Student: One tyrosine is the only aromatic residue in a helical patch on the ANTAR domain-containing protein from Aneurinibacillus danicus. How might a nanobody fit there?

The target is: MDMTKEIHQLKIRLKERKVIDKAKEILAELKNISLAEAYQMLRLKAMSDRQSIETVSRSIVTAYDLIQIEKGKSKNHS

The starting nanobody is: QVQLQESGGGLVQAGGSLRLSCAASGRTSSLWGMGWFRQAPGKEREFVAAIHWLLDRTKYVDSVKGRFTISRDNSKNTVYLEMNSLKPEDTAVYYCGASKAPNAVKLSVSNIDYWGQGTQVTVSS

A model of the two together, with the target as the first chain:
């Protein structure tokens, strides 16, 4: 019943939701699906992998960010 | 389980082109990545190219960069390897591999969970 500990847990949950939201946006754009469908993909993937949705989302965001860096380097010649 | 079926290998002259296909079936939702590996006689199986199953991010071994392109058909569970400017040193059995590992952008032989049976590519001089 520590109020400081409860606030810390809420901040952790907010950060987790931010990364999940970004992963949903990435999947929705790349696969041309709704955000709700993208969230279901993350949920099913997390269940299949026995991992948290946050862990799956973080892996997707990390991979996407690396792709964006690569595309920025080569876009001028297409 | 996941089953992988390669096709498209054959005999080609140096400088020629081939396109390999790998069809995945079964529980493909468990995959994080797919890729191509190759094994020449008397050598260990080595990484060639990989594609991230969800984001289509690609990686290549340096010796094939600019000559090989890995791609995926979004409507099918099929991955392709387009091989151009082929050299005799590209001669090998090419294997399709699939991984359940979450960081599949770094595919290696050790993190492949499913293998195809392989398809022979022979590049004559």
């Amino acid at each position: 019943m520590d109020m400081t500990k409860e606030i810390h847990q809420l901040k952790i949950r907010l950060k987790e939701r931010k990364v999940i939201d970004k992963a949903k946006e990435i999947l929705a754009e790349l696969k041309n699906i709704s955000l709700a469908e993208a969230y279901q993909m993350l949920r099913l993937k997390a269940m299949s992998d026995r991992q948290s949705i946050e862990t799956v989302s973080r892996s997707i965001v990390t991979a996407y960010d690396l792709i964006q860096i690569e595309k920025g380097k080569s876009k001028n010649h297409s | 389980q996941v089953q992988l079926q390669e096709s498209g290998g054959g005999l080609v002259q140096a400088g020629g082109s081939l396109r390999l296909s790998c069809a995945a079936s079964g529980r493909t939702s468990s995959l994080w990545g797919m890729g191509w590996f190759r094994q020449a006689p008397g050598k260990e199986r080595e990484f060639v190219a990989a594609i991230h199953w969800l984001l289509d991010r690609t990686k290549y071994v340096d010796s094939v960069k600019g000559r090989f392109t890995i791609s995926r058909d979004n409507s099918k569970n099929t991955v392709y390897l387009e091989m151009n400017s082929l050299k005799p040193e590209d001669t090998a059995v090419y294997y399709c591999g699939a991984s359940k590992a979450p960081n599949a952008v770094k595919l290696s032989v050790s993190n492949i969970d499913y293998w195809g049976q392989g398809t022979q590519v022979t590049v004559s001089s």

Tutor: The starting nanobody has no reliable pose. All structures and binding changes here are computational predictions, unconfirmed by measurement. Numbering runs sequentially along each chain, without an antibody scheme, and edits always refer to the binder.

Student: What does R57S in CDR2 do?

Tutor: It is predicted to bind more tightly and becomes the best design so far. A pose emerges, with binder Ser57 against target Ile67. A long, charged arginine may be awkward beside that hydrophobic side chain.

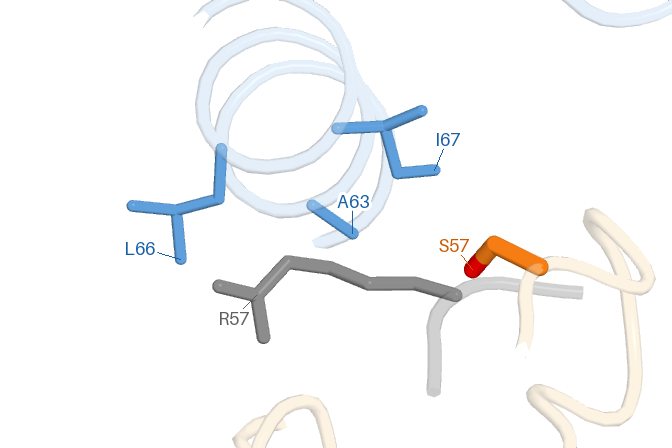
R57S near target Ala63, Leu66 and Ile67, with the old side chain gray, the new one orange and target residues blue. Throughout, dashed lines are the polar contacts of just the one model drawn; the text counts only contacts that most of the models share.

Student: And S29D with W32R, in CDR1?

Tutor: That is a large predicted loss, with no dependable pose. Binder Ser29 has a backbone hydrogen bond to target Lys45, while Trp32 covers target Lys45, Val56, Ser59 and Ile60 and hydrogen-bonds to Asp49. Arginine probably cannot replace that broad ring, though either edit could be responsible.

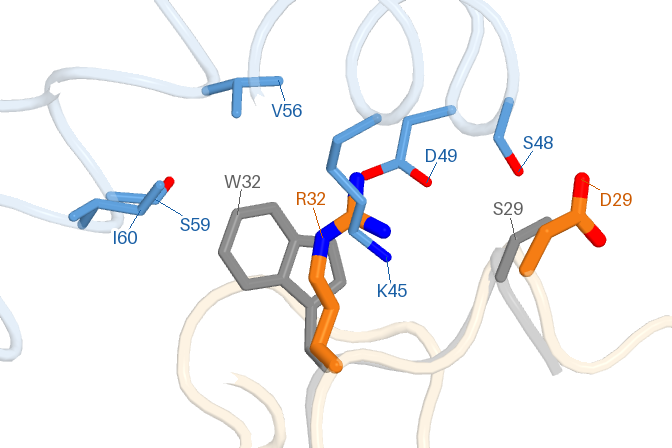
W32R and S29D laid onto the earlier pose, near target Lys45, Asp49 and Ile60.

Student: How about L54N in CDR2 with V105I in CDR3?

Tutor: This mutant is predicted to bind far more weakly, and its placement becomes uncertain. Binder Leu54 rests on target Lys45 and Ile60, and Val105 on target Ala63 and Leu66. Putting a polar amide on nonpolar surface seems the likelier cause.

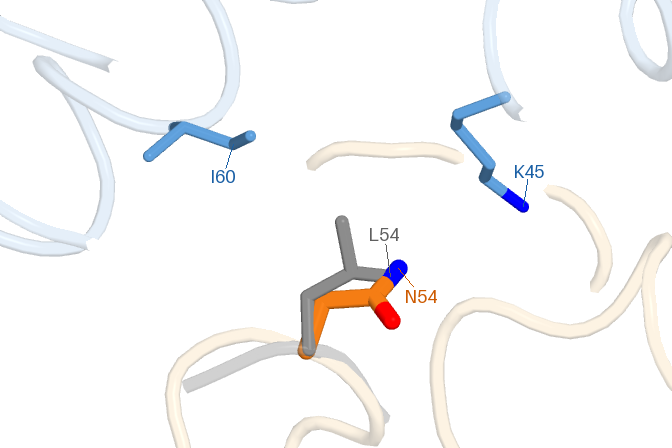
L54N laid onto the earlier pose, beside target Lys45 and Ile60.

Student: What if S29D comes with W32K?

Tutor: The pair is computed to be strongly unfavorable, again without a credible pose. Lysine, like arginine, lacks the flat face that binder Trp32 lays on the target. Both mutants share S29D, however, so the aspartate remains a suspect.

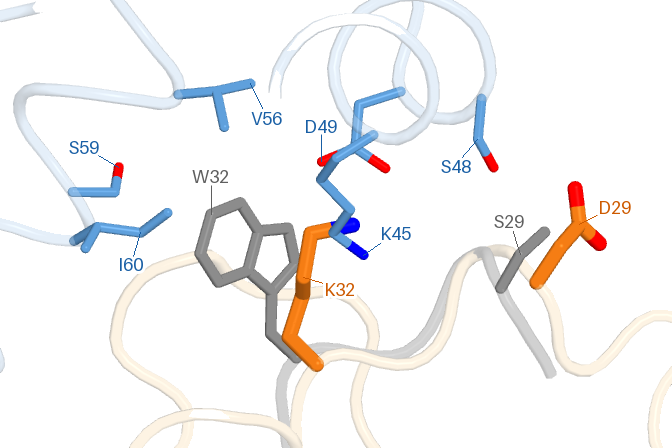
W32K and S29D laid onto the earlier pose, near target Lys45, Asp49 and Ile60.

Student: What about L54Y with P102N in CDR3?

Tutor: A large predicted gain makes this the best design so far. Binder Tyr54 keeps leucine's contacts with target Lys45 and Ile60, reaches Leu27 and Met41, and adds a backbone hydrogen bond to Lys31. Binder Asn102, like the proline, only grazes target Ser59. The ring's wider coverage plausibly helps, though it is not isolated.

Elsewhere, binder Ser30 and Trp53 gain backbone hydrogen bonds to target Ser48 and Lys31, respectively. The gain comes despite binder Arg72 nearing the like-charged target Lys31, binder Trp32 losing its bond to target Asp49, and binder Lys59 losing a salt bridge to target Glu70.

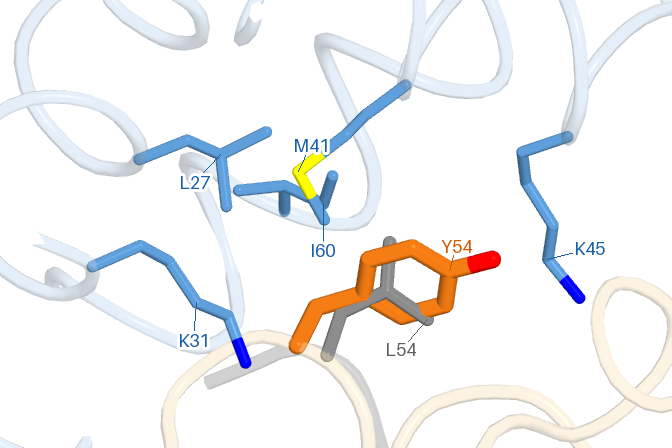
L54Y among target Leu27, Lys31, Met41, Lys45 and Ile60.

Student: How do S30T and S57D fare?

Tutor: They are predicted to bind much more weakly, and the pose shifts. Binder Ser30's backbone bonds to target Lys45 and Ser48 disappear, as does Ser57's contact with target Ile67. Neither replacement holds a stable contact. Charge beside isoleucine may be costly, as may threonine's branching.

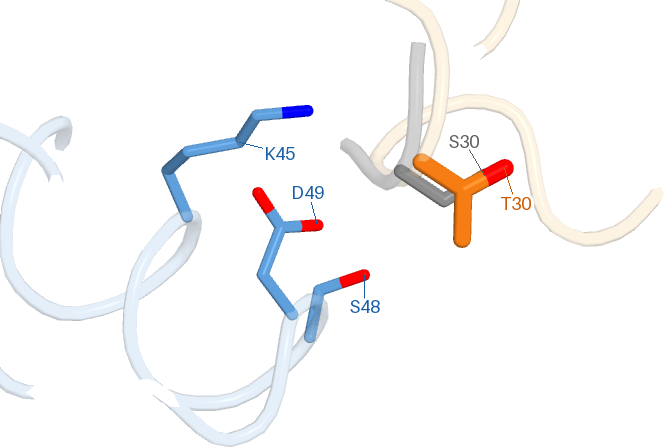
S30T near target Lys45, Ser48 and Asp49.

Student: And S30W alone?

Tutor: It is computed to be unfavorable. Binder Trp30 retains the backbone bond to target Lys45 but trades the one to Ser48 for packing, apparently a poor exchange in this setting.

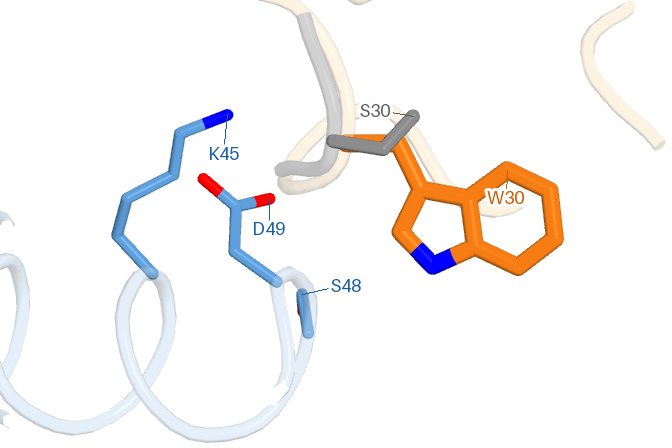
S30W beside target Lys45, Ser48 and Asp49.

Student: What happens with S30D and Y54N?

Tutor: The predicted loss is large, leaving no trustworthy pose. Asparagine is probably too small and polar to cover target Leu27, Met41, Lys45 and Ile60 as binder Tyr54 does. Binder Asp30 might also be repelled by target Asp49.

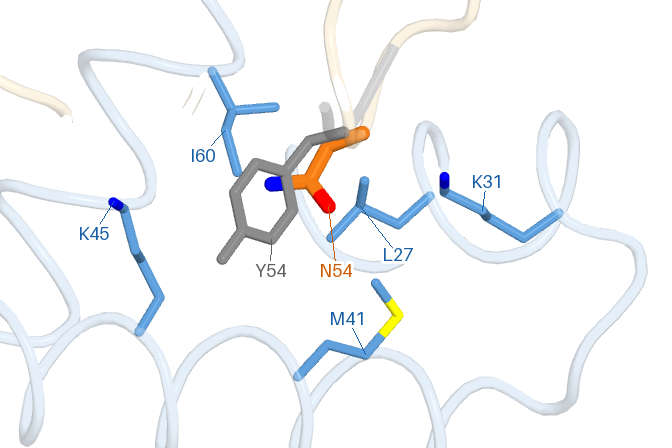
Y54N laid onto the earlier pose, among target Leu27, Met41, Lys45 and Ile60.

Student: And Y54K with L55P?

Tutor: That mutant is predicted to bind far more weakly and cannot be placed reliably. Binder Leu55 sits among target Leu30, Ala63, Ile67 and Tyr64, the site's tyrosine. Proline could shorten that reach and distort the loop, while binder Lys54 would bring positive charge toward target Lys31 and Lys45.

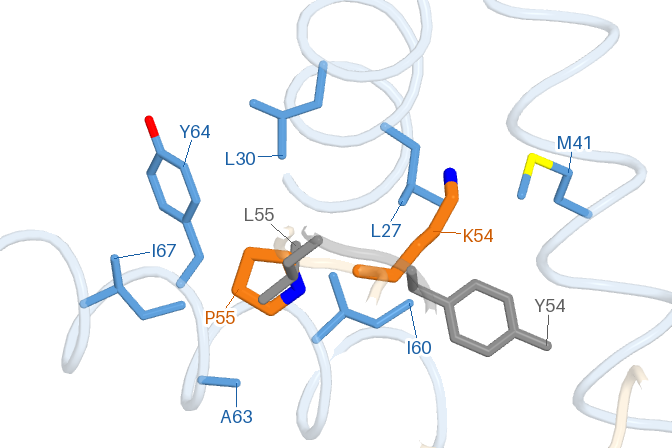
Y54K and L55P laid onto the earlier pose, near target Leu27, Leu30, Met41 and Tyr64.

Student: What about W32K with D56G in CDR2?

Tutor: These are computed to be very unfavorable, with no settled pose. They remove both the binder ring lying on target Lys45, Ser59 and Ile60 and the carboxylate forming a salt bridge with target Lys31. Either could matter.

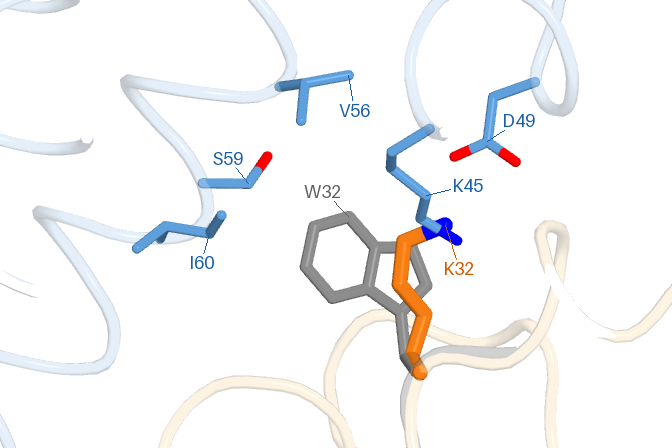
W32K laid onto the earlier pose, near target Lys45, Ser59 and Ile60.

Student: Suppose S30W is paired with N103Y in CDR3?

Tutor: This is a predicted gain, and both edits enter the best design so far. Binder Trp30 keeps only the backbone bond to target Lys45, and Tyr103, like the asparagine, just brushes target Ala63. Binder Ala104 now packs against target Ala63 and Leu66. Meanwhile, binder Leu31 and Tyr54 lose backbone bonds to target Lys45 and Lys31, respectively, and binder Ser57 leaves target Ile67.

Since S30W alone is a predicted loss, N103Y appears to make the difference. Its own contacts don't explain why, but it may reposition the loop.

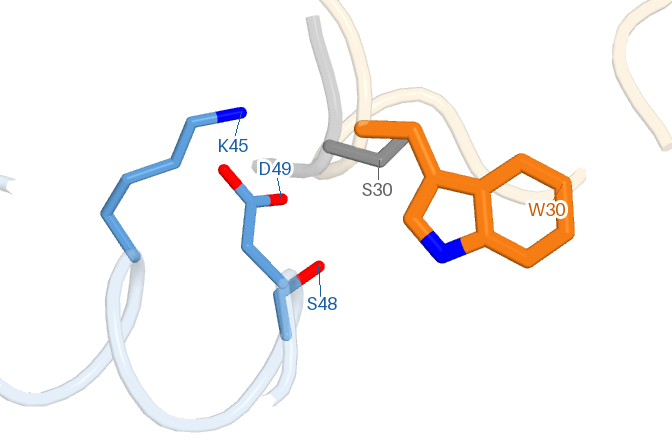
S30W near target Lys45, Ser48 and Asp49.

Student: How about W53L in CDR2 with V105L?

Tutor: The mutant is predicted to bind more tightly and becomes the best design so far. Binder Leu53 preserves the backbone bond to target Lys31, which evidently needs no tryptophan. Binder Leu105 adds target Ile67 to valine's contact with Glu70, and binder Ser57 returns to that isoleucine. Leucine's longer reach may help, though neither edit is isolated.

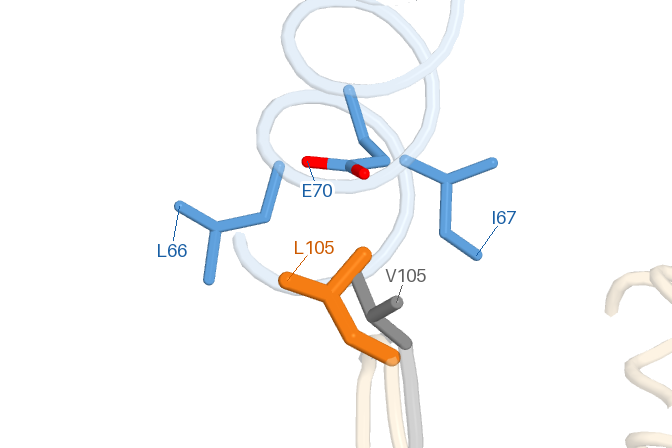
V105L beside target Leu66, Ile67 and Glu70.

Student: And L53D with S57V?

Tutor: Together they give a large predicted loss. Binder Asp53 loses the backbone bond and scarcely meets target Lys31, despite their opposite charges. Binder Val57 still touches target Ile67. Binder Ala104 moves from target Leu66 to Ile67, binder Leu105 leaves target Glu70, and binder Trp32 gains target Ser59. The lost bond and rearranged packing may both contribute.

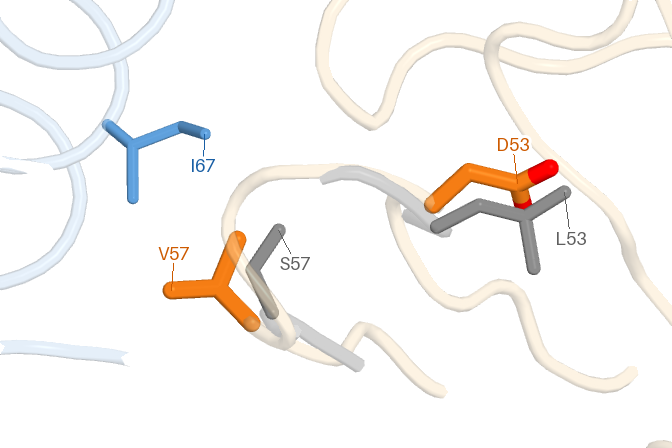
S57V and L53D, shown with target Ile67.

Student: What do L31P in CDR1 and L55W do?

Tutor: They are computed to be strongly unfavorable. Binder Pro31, like the leucine, hardly reaches target Lys45. Binder Trp55 keeps target Leu30, Ala63 and Ile67 but exchanges Tyr64 for Ile60. Binder Trp32 gains target Val56, yet binder Ser29 and Leu53 lose their backbone bonds and Ser57 loses its packing. An oversized ring or a stiffened CDR1 could be displacing the loops.

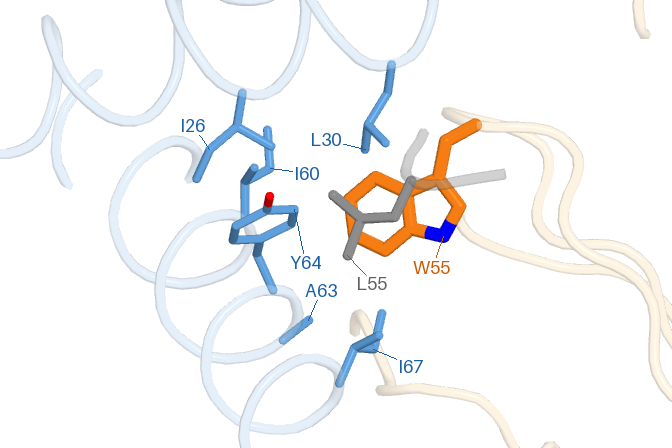
L55W among target Leu30, Ile60, Ala63, Tyr64 and Ile67.

Student: What about Y54K with N102G?

Tutor: Binding is predicted to be much weaker, with no convincing pose. By now binder Asn102 hydrogen-bonds to both the backbone and side chain of target Ser59, and glycine has no amide side chain to offer. Lysine also removes the binder ring covering target Leu27, Met41 and Lys45.

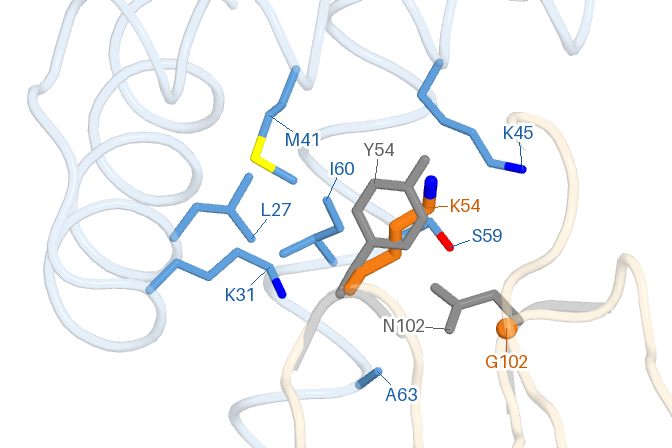
Y54K and N102G laid onto the earlier pose, near target Leu27, Met41, Lys45 and Ser59.

Student: And L53R with Y54G?

Tutor: The predicted loss is large, and the pose is again unresolved. Glycine would leave the surface under binder Tyr54 bare, while arginine puts positive charge where binder Leu53's backbone meets target Lys31. Both are plausible causes.

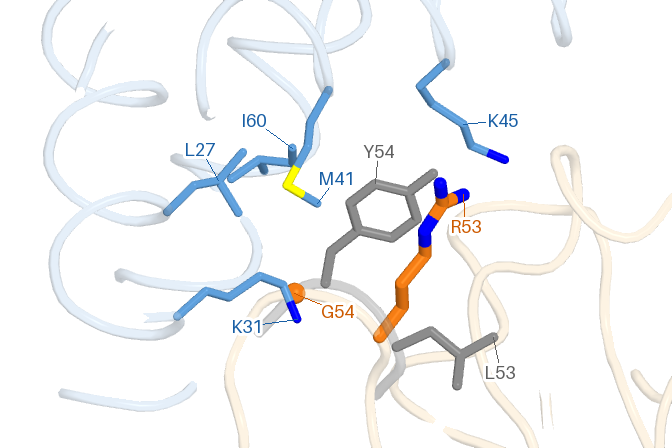
Y54G and L53R laid onto the earlier pose, near target Leu27, Lys31, Met41 and Lys45.

Student: Which design is best overall?

Tutor: The one carrying S30W, W53L, L54Y, R57S, P102N, N103Y and V105L. It has a confidently modelled interface and is predicted to bind far more tightly than the start.

Its sequence is: QVQLQESGGGLVQAGGSLRLSCAASGRTSWLWGMGWFRQAPGKEREFVAAIHLYLDSTKYVDSVKGRFTISRDNSKNTVYLEMNSLKPEDTAVYYCGASKANYALKLSVSNIDYWGQGTQVTVSS

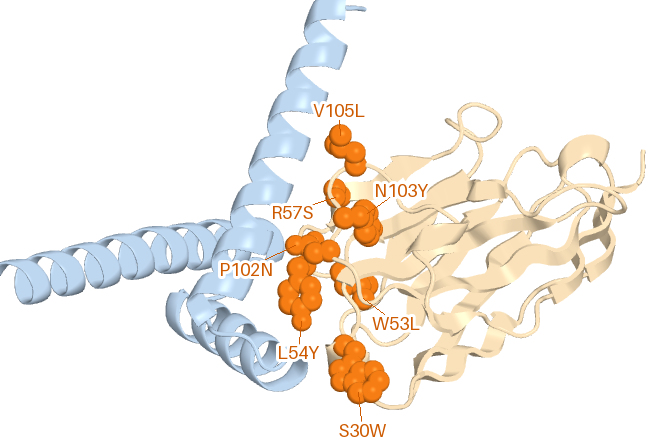
The final complex, with the target pale blue, the binder pale orange and side chains that differ from the start as orange spheres.

Student: So what does this target want from a binder?

Tutor: The predictions favor broad nonpolar coverage of its helices. That means an aromatic binder Tyr54 over target Leu27, Met41 and Lys45, and binder Trp32 over target Lys45 and Ile60. A medium-sized binder Leu55 fits among target Leu30, Ala63, Tyr64 and Ile67. Small binder Ser57 and Ala104, with the longer Leu105, cover the stretch from target Ala63 to Glu70, and tyrosine is favored at binder position 103, perhaps indirectly.

Polar contacts complete the modelled interface. Binder Asp56 and the Leu53 backbone engage target Lys31, the backbones of binder Ser29 and Trp30 engage target Lys45, and binder Ser29 and Asn102 hydrogen-bond to target Ser48 and Ser59, respectively.

The predictions argue against charge at binder positions 29, 32, 53, 54 and 57, small residues at 54, and proline or tryptophan at 55. Most of these warnings rest on paired edits, so they are less certain for any single position.